# A nanobody against a ModE-family regulator

The target was a putative ModE-family transcriptional regulator from Chthoniobacter, possibly a single domain of it. The site was a mostly helical surface mixing hydrophobic and charged side chains. All structures and binding outcomes described here were inferred by computation, not observed in experiments.

Target sequence: MTEPTLKVRVRIMNDEQIAFGPGKAQLLESLLATGSLNRTASLMKMSYVKALSLARTMNEQFAQPLVELARGGKQGGGTHVTELGRKVLAEYQAMADATEKAARPSWLRLRKLLRA

Starting nanobody: EVQLVESGGGLVQPGGSLRLSCAASGRTSGIRSMAWFRQAPGQEREFVAGIILLFGTTLYADSVRGRFTNSRDNSKNTLYLQMNSLRAEDTAVYYCAAALRPLSPRETGPSNFDYWGQGTLVTVSS

Predicted complex (target, then binder):
């Protein structure tokens, strides 16, 4: 029997829409690592169209784009993560880490109540 | 103020496997990426594999793609490198490095990393 683990997921809501959350953060990290929306879609096991839609809706939630889409994609461009995108990804990690840390005392008490 | 300690190096025959570990300690809260580099005698350090820590997305040098696997321990800042199908040209001192920024493909040079371990020797020989 595997030991239970705590997984904390943070969602930033704008009204009823998710402005930023685990899915958009994973997209952003994958785009940073690959530089390719096609490869990112493959890594996330989703269609290119879905990945593009997710990237566009992500950009719409911020004052400036987090990713540059398709500009000059034939020659030397393609998809890349902006400096704002890097900052958002870094701050999301900081927020997730802080949340998990704050939850740890309650998690340890709850863990003792889980079936052995 | 971050310490990186590598372990798991050794002597192995061609075709064999080794698993390297890198434990991070100290003020690790700002680390966004970690990587493995290697340096053979007379050569410059070269990037082997990297990982962006939030979700574990990995990057690999072409020379090791398909043979090496980067991963990390969910409970600690410990980075692993599983090295399979080892070849003589994989012989090197392997270094762990950490960066305060998430990696991109263009940022795999050594100057982009803020902290370094002391290295662990891997020798692939008959």
């Amino acid at each position: 029997m595997t030991e239970p683990t705590l997984k904390v997921r943070v969602r930033i809501m704008n009204d009823e829409q998710i402005a930023f959350g685990p899915g958009k953060a994973q997209l952003l990290e994958s785009l940073l690592a690959t530089g390719s929306l096609n490869r990112t879609a493959s890594l996330m096991k989703m269609s290119y169209v879905k990945a593009l839609s997710l990237a566009r809706t992500m950009n719409e939630q911020f004052a400036q784009p987090l990713v540059e889409l398709a500009r000059g994609g034939k020659q030397g461009g393609g998809t890349h993560v902006t400096e704002l995108g890097r900052k958002v990804l870094a701050e999301y990690q900081a927020m997730a880490d802080a949340t998990e840390k704050a939850a740890r005392p309650s998690w340890l008490r709850l863990r003792k109540l889980l079936r052995a | 103020e971050v310490q990186l300690v590598e372990s798991g190096g050794g002597l192995v025959q061609p075709g064999g496997s080794l698993r390297l570990s890198c434990a991070a300690s100290g003020r690790t809260s700002g680390i966004r990426s970690m990587a493995w580099f290697r340096q053979a005698p007379g050569q410059e350090r070269e990037f082997v594999a990297g990982i962006i820590l939030l979700f574990g997305t990995t990057l690999y040098a072409d020379s090791v793609r398909g043979r090496f696997t980067n991963s990390r321990d969910n409970s600690k800042n410990t980075l692993y490198l599983q090295m399979n199908s080892l070849r003589a040209e994989d012989t090197a001192v392997y270094y762990c490095a950490a960066a305060l920024r998430p990696l991109s493909p263009r940022e795999t040079g050594p100057s982009n990393f803020d902290y370094w371990g002391q290295g662990t020797l891997v020798t692939v020989s008959s």

Residues are numbered sequentially along each chain, without an antibody numbering scheme. Initially, the binder's CDR2 lay along the target helix carrying E29, while CDR3 reached target L32, R86 and L89. Each variant was compared with the parent sequence, meaning the best design up to that point.

## CDR2 and the charges around target R86

F55->Y + R101->K, when placed in the parent sequence, was predicted to be unfavorable to binding. Binder F55 had packed against target P22, A25, Q26 and E29, and R101 had formed a salt bridge with target E83. The variant had no reliable pose, so neither the added hydroxyl nor the changed basic group could be blamed individually.

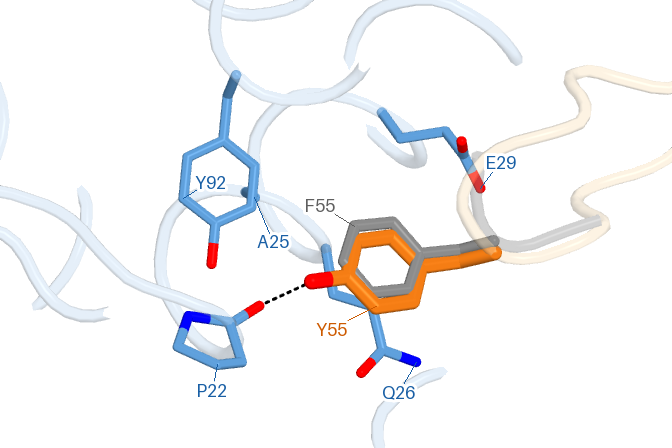
F55->Y near target P22, A25, Q26 and E29, with the old side chain gray, the new one orange and target residues blue. The close-ups each come from a single predicted structure, whose polar contacts are dashed; the text goes by what most predictions agree on, which may be fewer bonds.

Relative to the parent sequence, L53->Q + R101->S seemed to disfavor the modelled complex. Binder L53 had only grazed target Q93, while serine at 101 could not keep the salt bridge to target E83. That loss may have mattered, but no dependable pose emerged to show it.

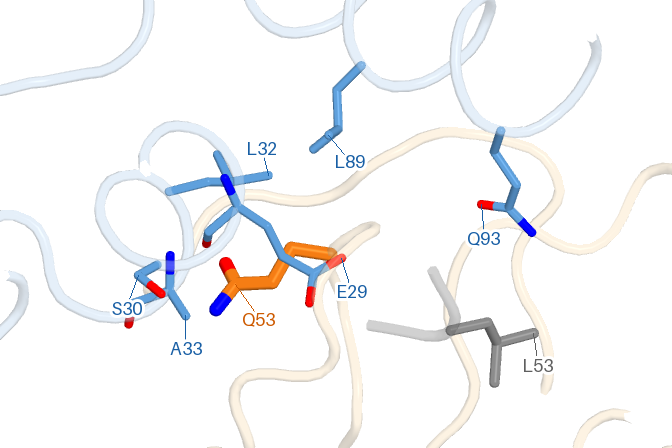
L53->Q, laid onto the earlier pose, near target E29, L32 and Q93.

Once E107->D was introduced in CDR3, the binder was predicted to be neither tighter nor weaker. The shorter acid still formed a salt bridge with target R86, suggesting that either length served. The substitution was not kept.

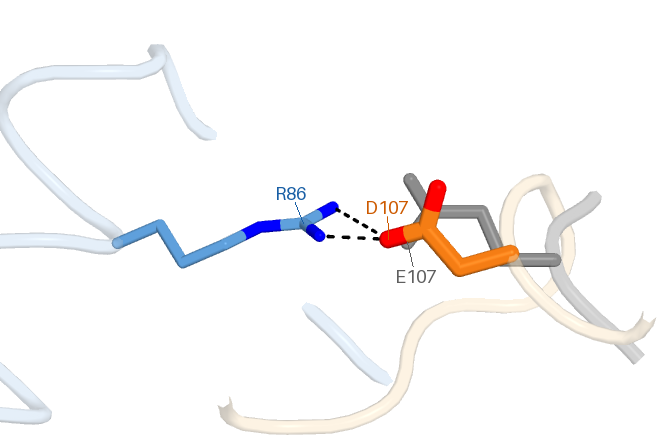
E107->D beside target R86.

L54->F + E107->A appeared unfavorable to predicted binding. Binder L54 had rested against target Y92 and Q93, where a rigid ring might fit poorly, and alanine removed the charge that paired with target R86. The variant could not be placed with confidence.

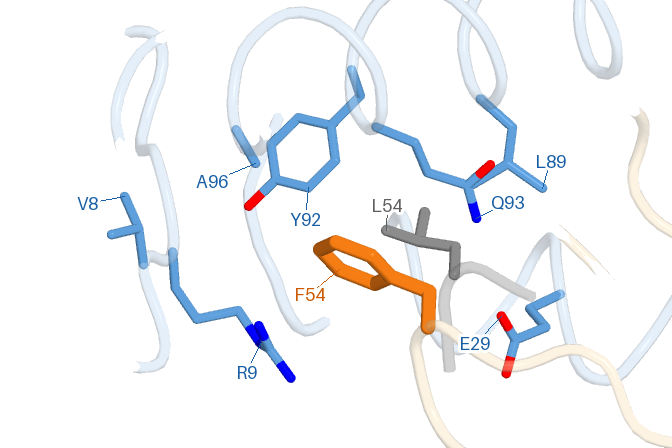
L54->F near target L89, Y92 and Q93.

L53->V + L54->F likewise seemed to disfavor complex formation in the prediction, and the pose was again uncertain. Binder L53 had contributed little contact. Two setbacks sharing F54 hinted that the surface by target Y92 and Q93 suited leucine better, although phenylalanine was never tested alone.

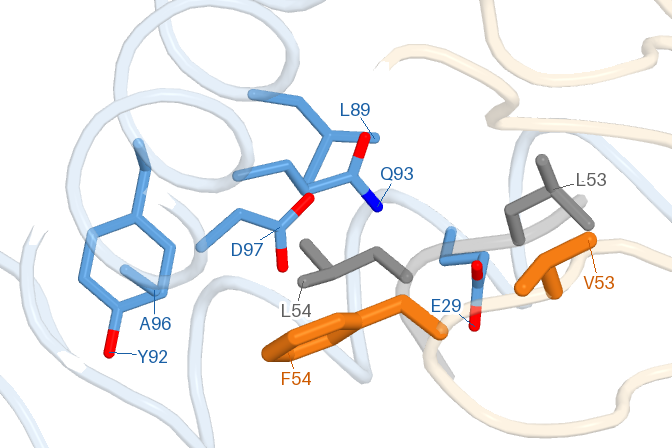
L53->V + L54->F near target E29, Y92 and Q93.

## The surface from target E29 to T34 and the neighboring L89

With P102->F + N112->G, the nanobody became a tighter predicted binder. In CDR3, P102 had packed against target L32 and L89; phenylalanine kept both and reached A90, plausibly covering more of this hydrophobic patch. Binder position 112 made no stable contact before or after, and the salt bridge from R101 to target E83 disappeared. Both substitutions entered the parent sequence, their contributions unseparated.

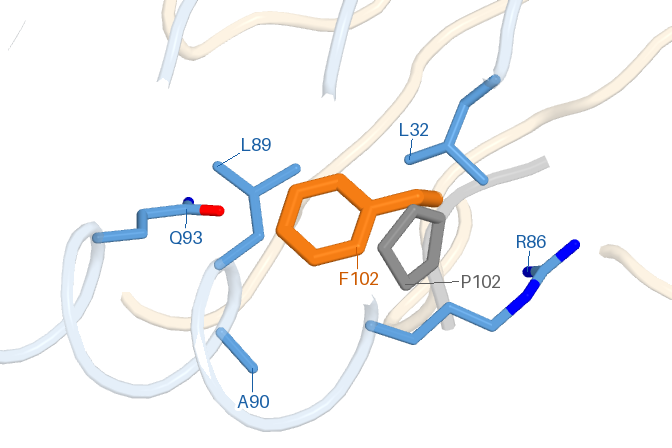
P102->F against target L32, L89 and A90.

I52->E + G56->N + T57->V + S104->T was predicted to be strongly unfavorable to binding, and gave no trustworthy pose. Binder I52 had packed against target E29, G56 and T57 had hydrogen-bonded to it, and S104 had been peripheral. Placing an acid beside E29 while removing the T57 hydroxyl could have disrupted this cluster.

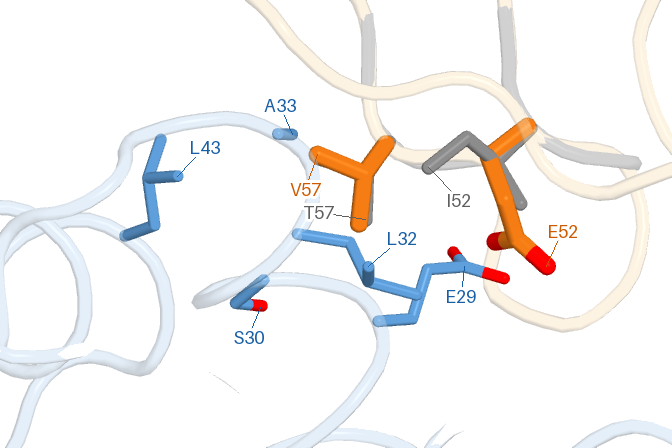
I52->E and T57->V, laid onto the earlier pose, near target E29, S30 and A33.

Relative to the parent sequence, P105->N seemed to favor the computed complex by a large margin, and was carried forward. Binder P105 had simply packed against target A33 and T34. Asparagine retained that packing, hydrogen-bonded to the T34 backbone and made a backbone-to-backbone bond with target L32. Unlike proline, it has both a backbone NH and a side-chain amide, which probably suited the exposed main chain at this helix end.

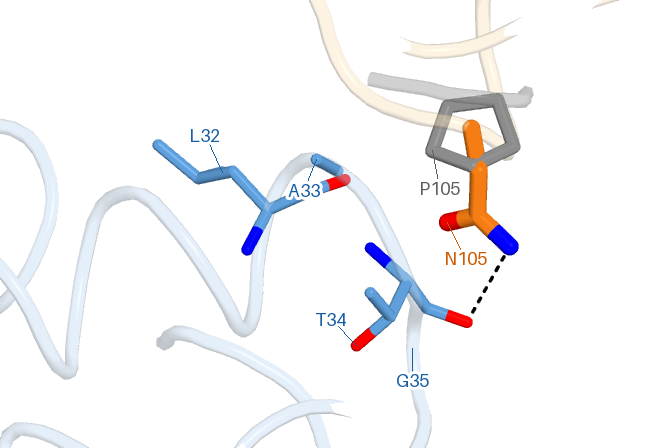
P105->N beside target L32, A33 and T34.

Once I52->G was introduced, predicted binding was about the same. The binder lost most of its packing against target E29 at this position, but the L54 backbone gained a hydrogen bond to E29, and T57 gained one to target S30. CDR3 lost polar contacts with target R86 and L32, perhaps offsetting those gains. The parent sequence was retained.

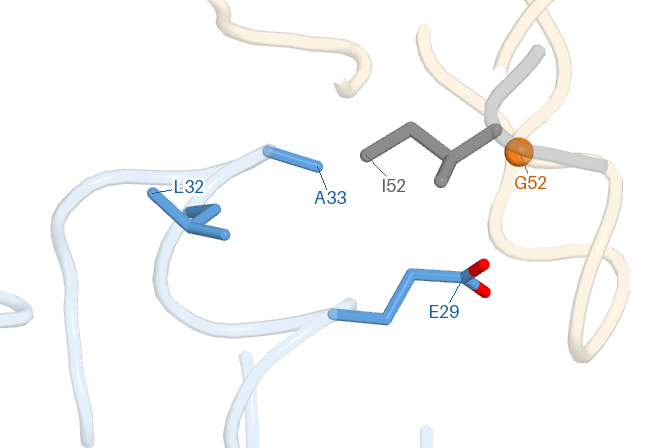
I52->G near target E29, L32 and A33.

F55->W + F102->Y + L103->D + N105->T proved highly unfavorable to modelled binding. It enlarged the binder's ring by target P22 and A25, added a hydroxyl at the L32/L89 patch, put a charge near L32 and replaced the amide that bonded to T34. Any of these might have hurt, and without a credible pose they could not be distinguished.

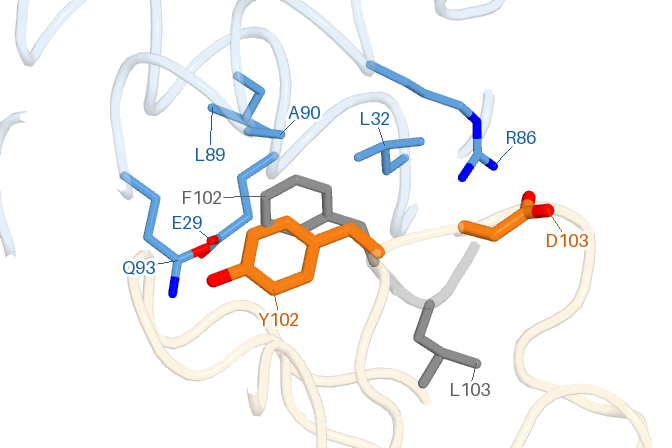
F102->Y and L103->D, laid onto the earlier pose, near target L32, R86 and L89.

F102->L seemed to disfavor the predicted complex. Leucine still packed against target L32, L89 and A90 and also touched R86, although binder L54 lost its packing on L89. The contacts did not clearly explain the decline; a broad, flat ring may simply have fitted the patch better.

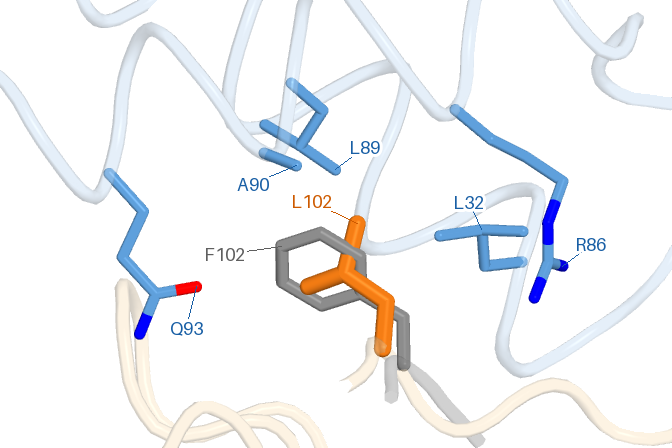
F102->L against target L32, R86, L89 and A90.

## The loops around target Q93, E29 and A33

After R32->K + I52->G + L53->V + E107->D, the nanobody was predicted to bind more tightly, and all four joined the parent sequence. In CDR1, K32 packed against target A90 as arginine had. G52 and V53 only brushed the target, and D107 lacked the earlier salt bridge to target R86. New hydrogen bonds linked the binder's I31 backbone to target Q93, its L54 backbone to E29, and T57 to S30.

Smaller side chains may have let the loops settle differently. However, I52->G and E107->D had each been neutral in earlier backgrounds, and no single substitution could be credited.

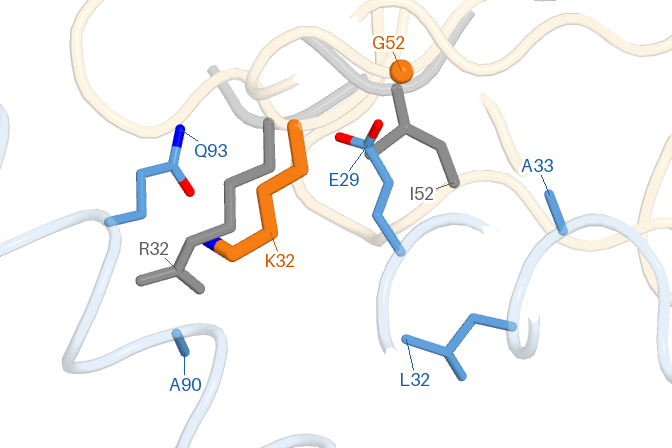
R32->K and I52->G near target E29, A90 and Q93.

The reversion F102->P, placed in this parent sequence, was predicted to be very unfavorable to binding. Proline kept target L32 and L89 but no longer reached A90. Binder L54 also lost its packing on L89, and L59 its packing on A33. This isolated the value of phenylalanine, which apparently filled the patch and helped seat the neighboring loop.

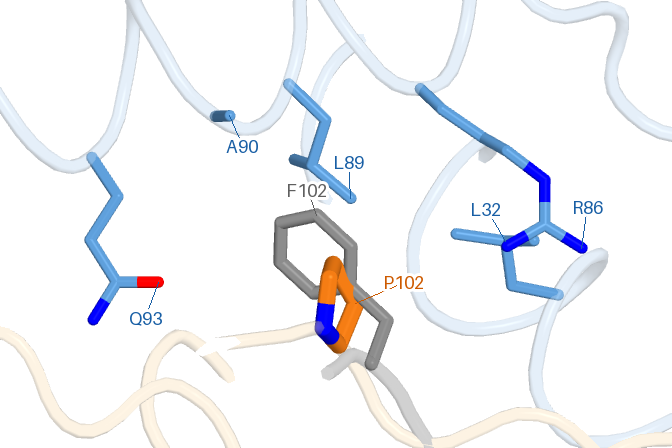
F102->P near target L32, L89 and A90.

Relative to the parent sequence, F55->I + G56->R seemed to disfavor the modelled complex sharply. Both binder positions kept their backbone hydrogen bonds to target E29, but isoleucine lost the ring's packing against target P22, A25 and Y92. Arginine gained no salt bridge. The lost packing was a plausible cause, though replacing glycine may also have strained the loop.

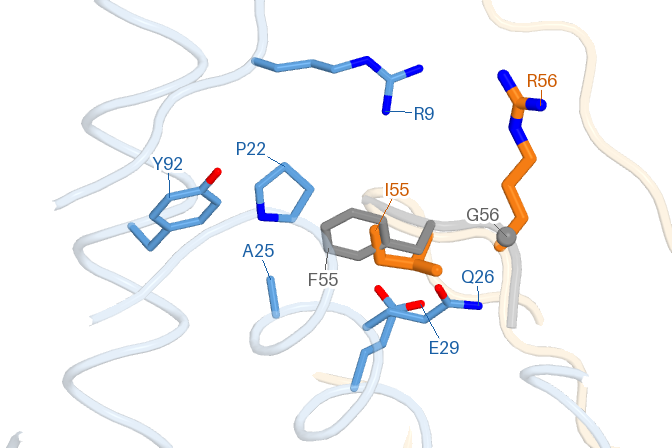
F55->I + G56->R near target P22, A25, E29 and Y92.

With L54->K + T57->G + L103->F + S104->D, the nanobody became a much weaker predicted binder. K54 formed a salt bridge with target D97, and the previously peripheral position 104 formed one with target R86. Yet binder position 54 lost its packing on L89 and its bond to E29, glycine removed the side-chain bonds to E29 and S30, and F103 lacked the backbone bond to A33. Exposed ion pairs apparently could not repay those losses.

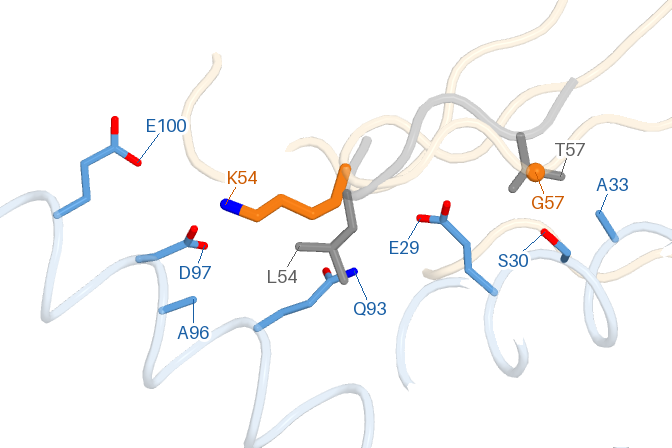
L54->K and T57->G near target E29, S30, Q93 and D97.

L103->I appeared unfavorable to computed binding. Isoleucine still packed against target A33 but, like phenylalanine, lost the backbone-to-backbone hydrogen bond there, and binder L59 lost its packing on A33. Leucine's particular shape probably let the CDR3 main chain approach properly.

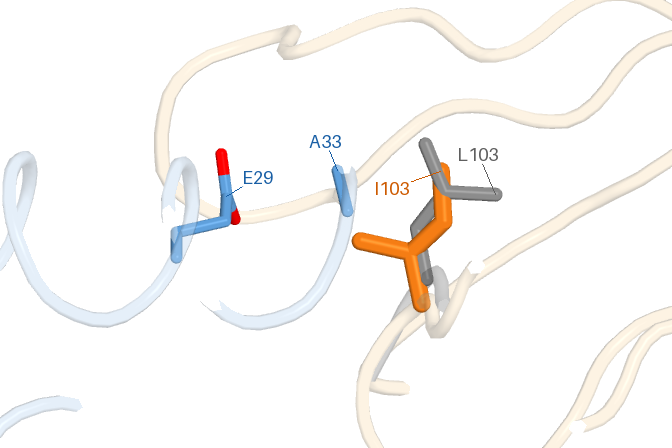
L103->I near target E29 and A33.

## The whole interface

The best design carried R32->K + I52->G + L53->V + P102->F + P105->N + E107->D + N112->G. It was predicted to bind far better than the starting nanobody, with a confidently modelled interface.

Final sequence: EVQLVESGGGLVQPGGSLRLSCAASGRTSGIKSMAWFRQAPGQEREFVAGIGVLFGTTLYADSVRGRFTNSRDNSKNTLYLQMNSLRAEDTAVYYCAAALRFLSNRDTGPSGFDYWGQGTLVTVSS

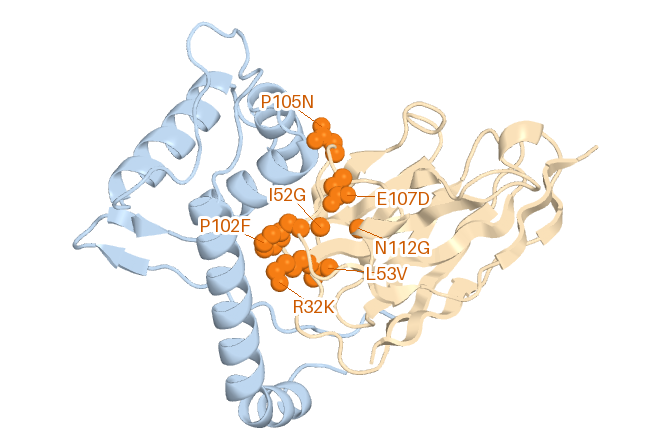
The final complex, with the target pale blue, the binder pale orange and side chains differing from the start as orange spheres.

The predictions favored three features in CDR3, each supported by a single substitution: phenylalanine at 102 over target L32, L89 and A90; leucine at 103 against A33; and asparagine at 105, bonding to the backbone of A33 and T34. Proline at 102 or 105, leucine at 102 and isoleucine at 103 all fared worse.

In CDR2, where the evidence came from combined substitutions, they favored keeping L54 against target L89 and Q93, F55 across P22, A25 and Y92, a glycine at 56, and the T57 hydroxyl near E29 and S30. The backbone of binder residues 54 to 57 converged on target E29, while position 52 needed no side chain. The salt bridges to target E83 and R86 were dispensable, and the predictions argued against trading close packing and hydrogen bonds for new surface charges.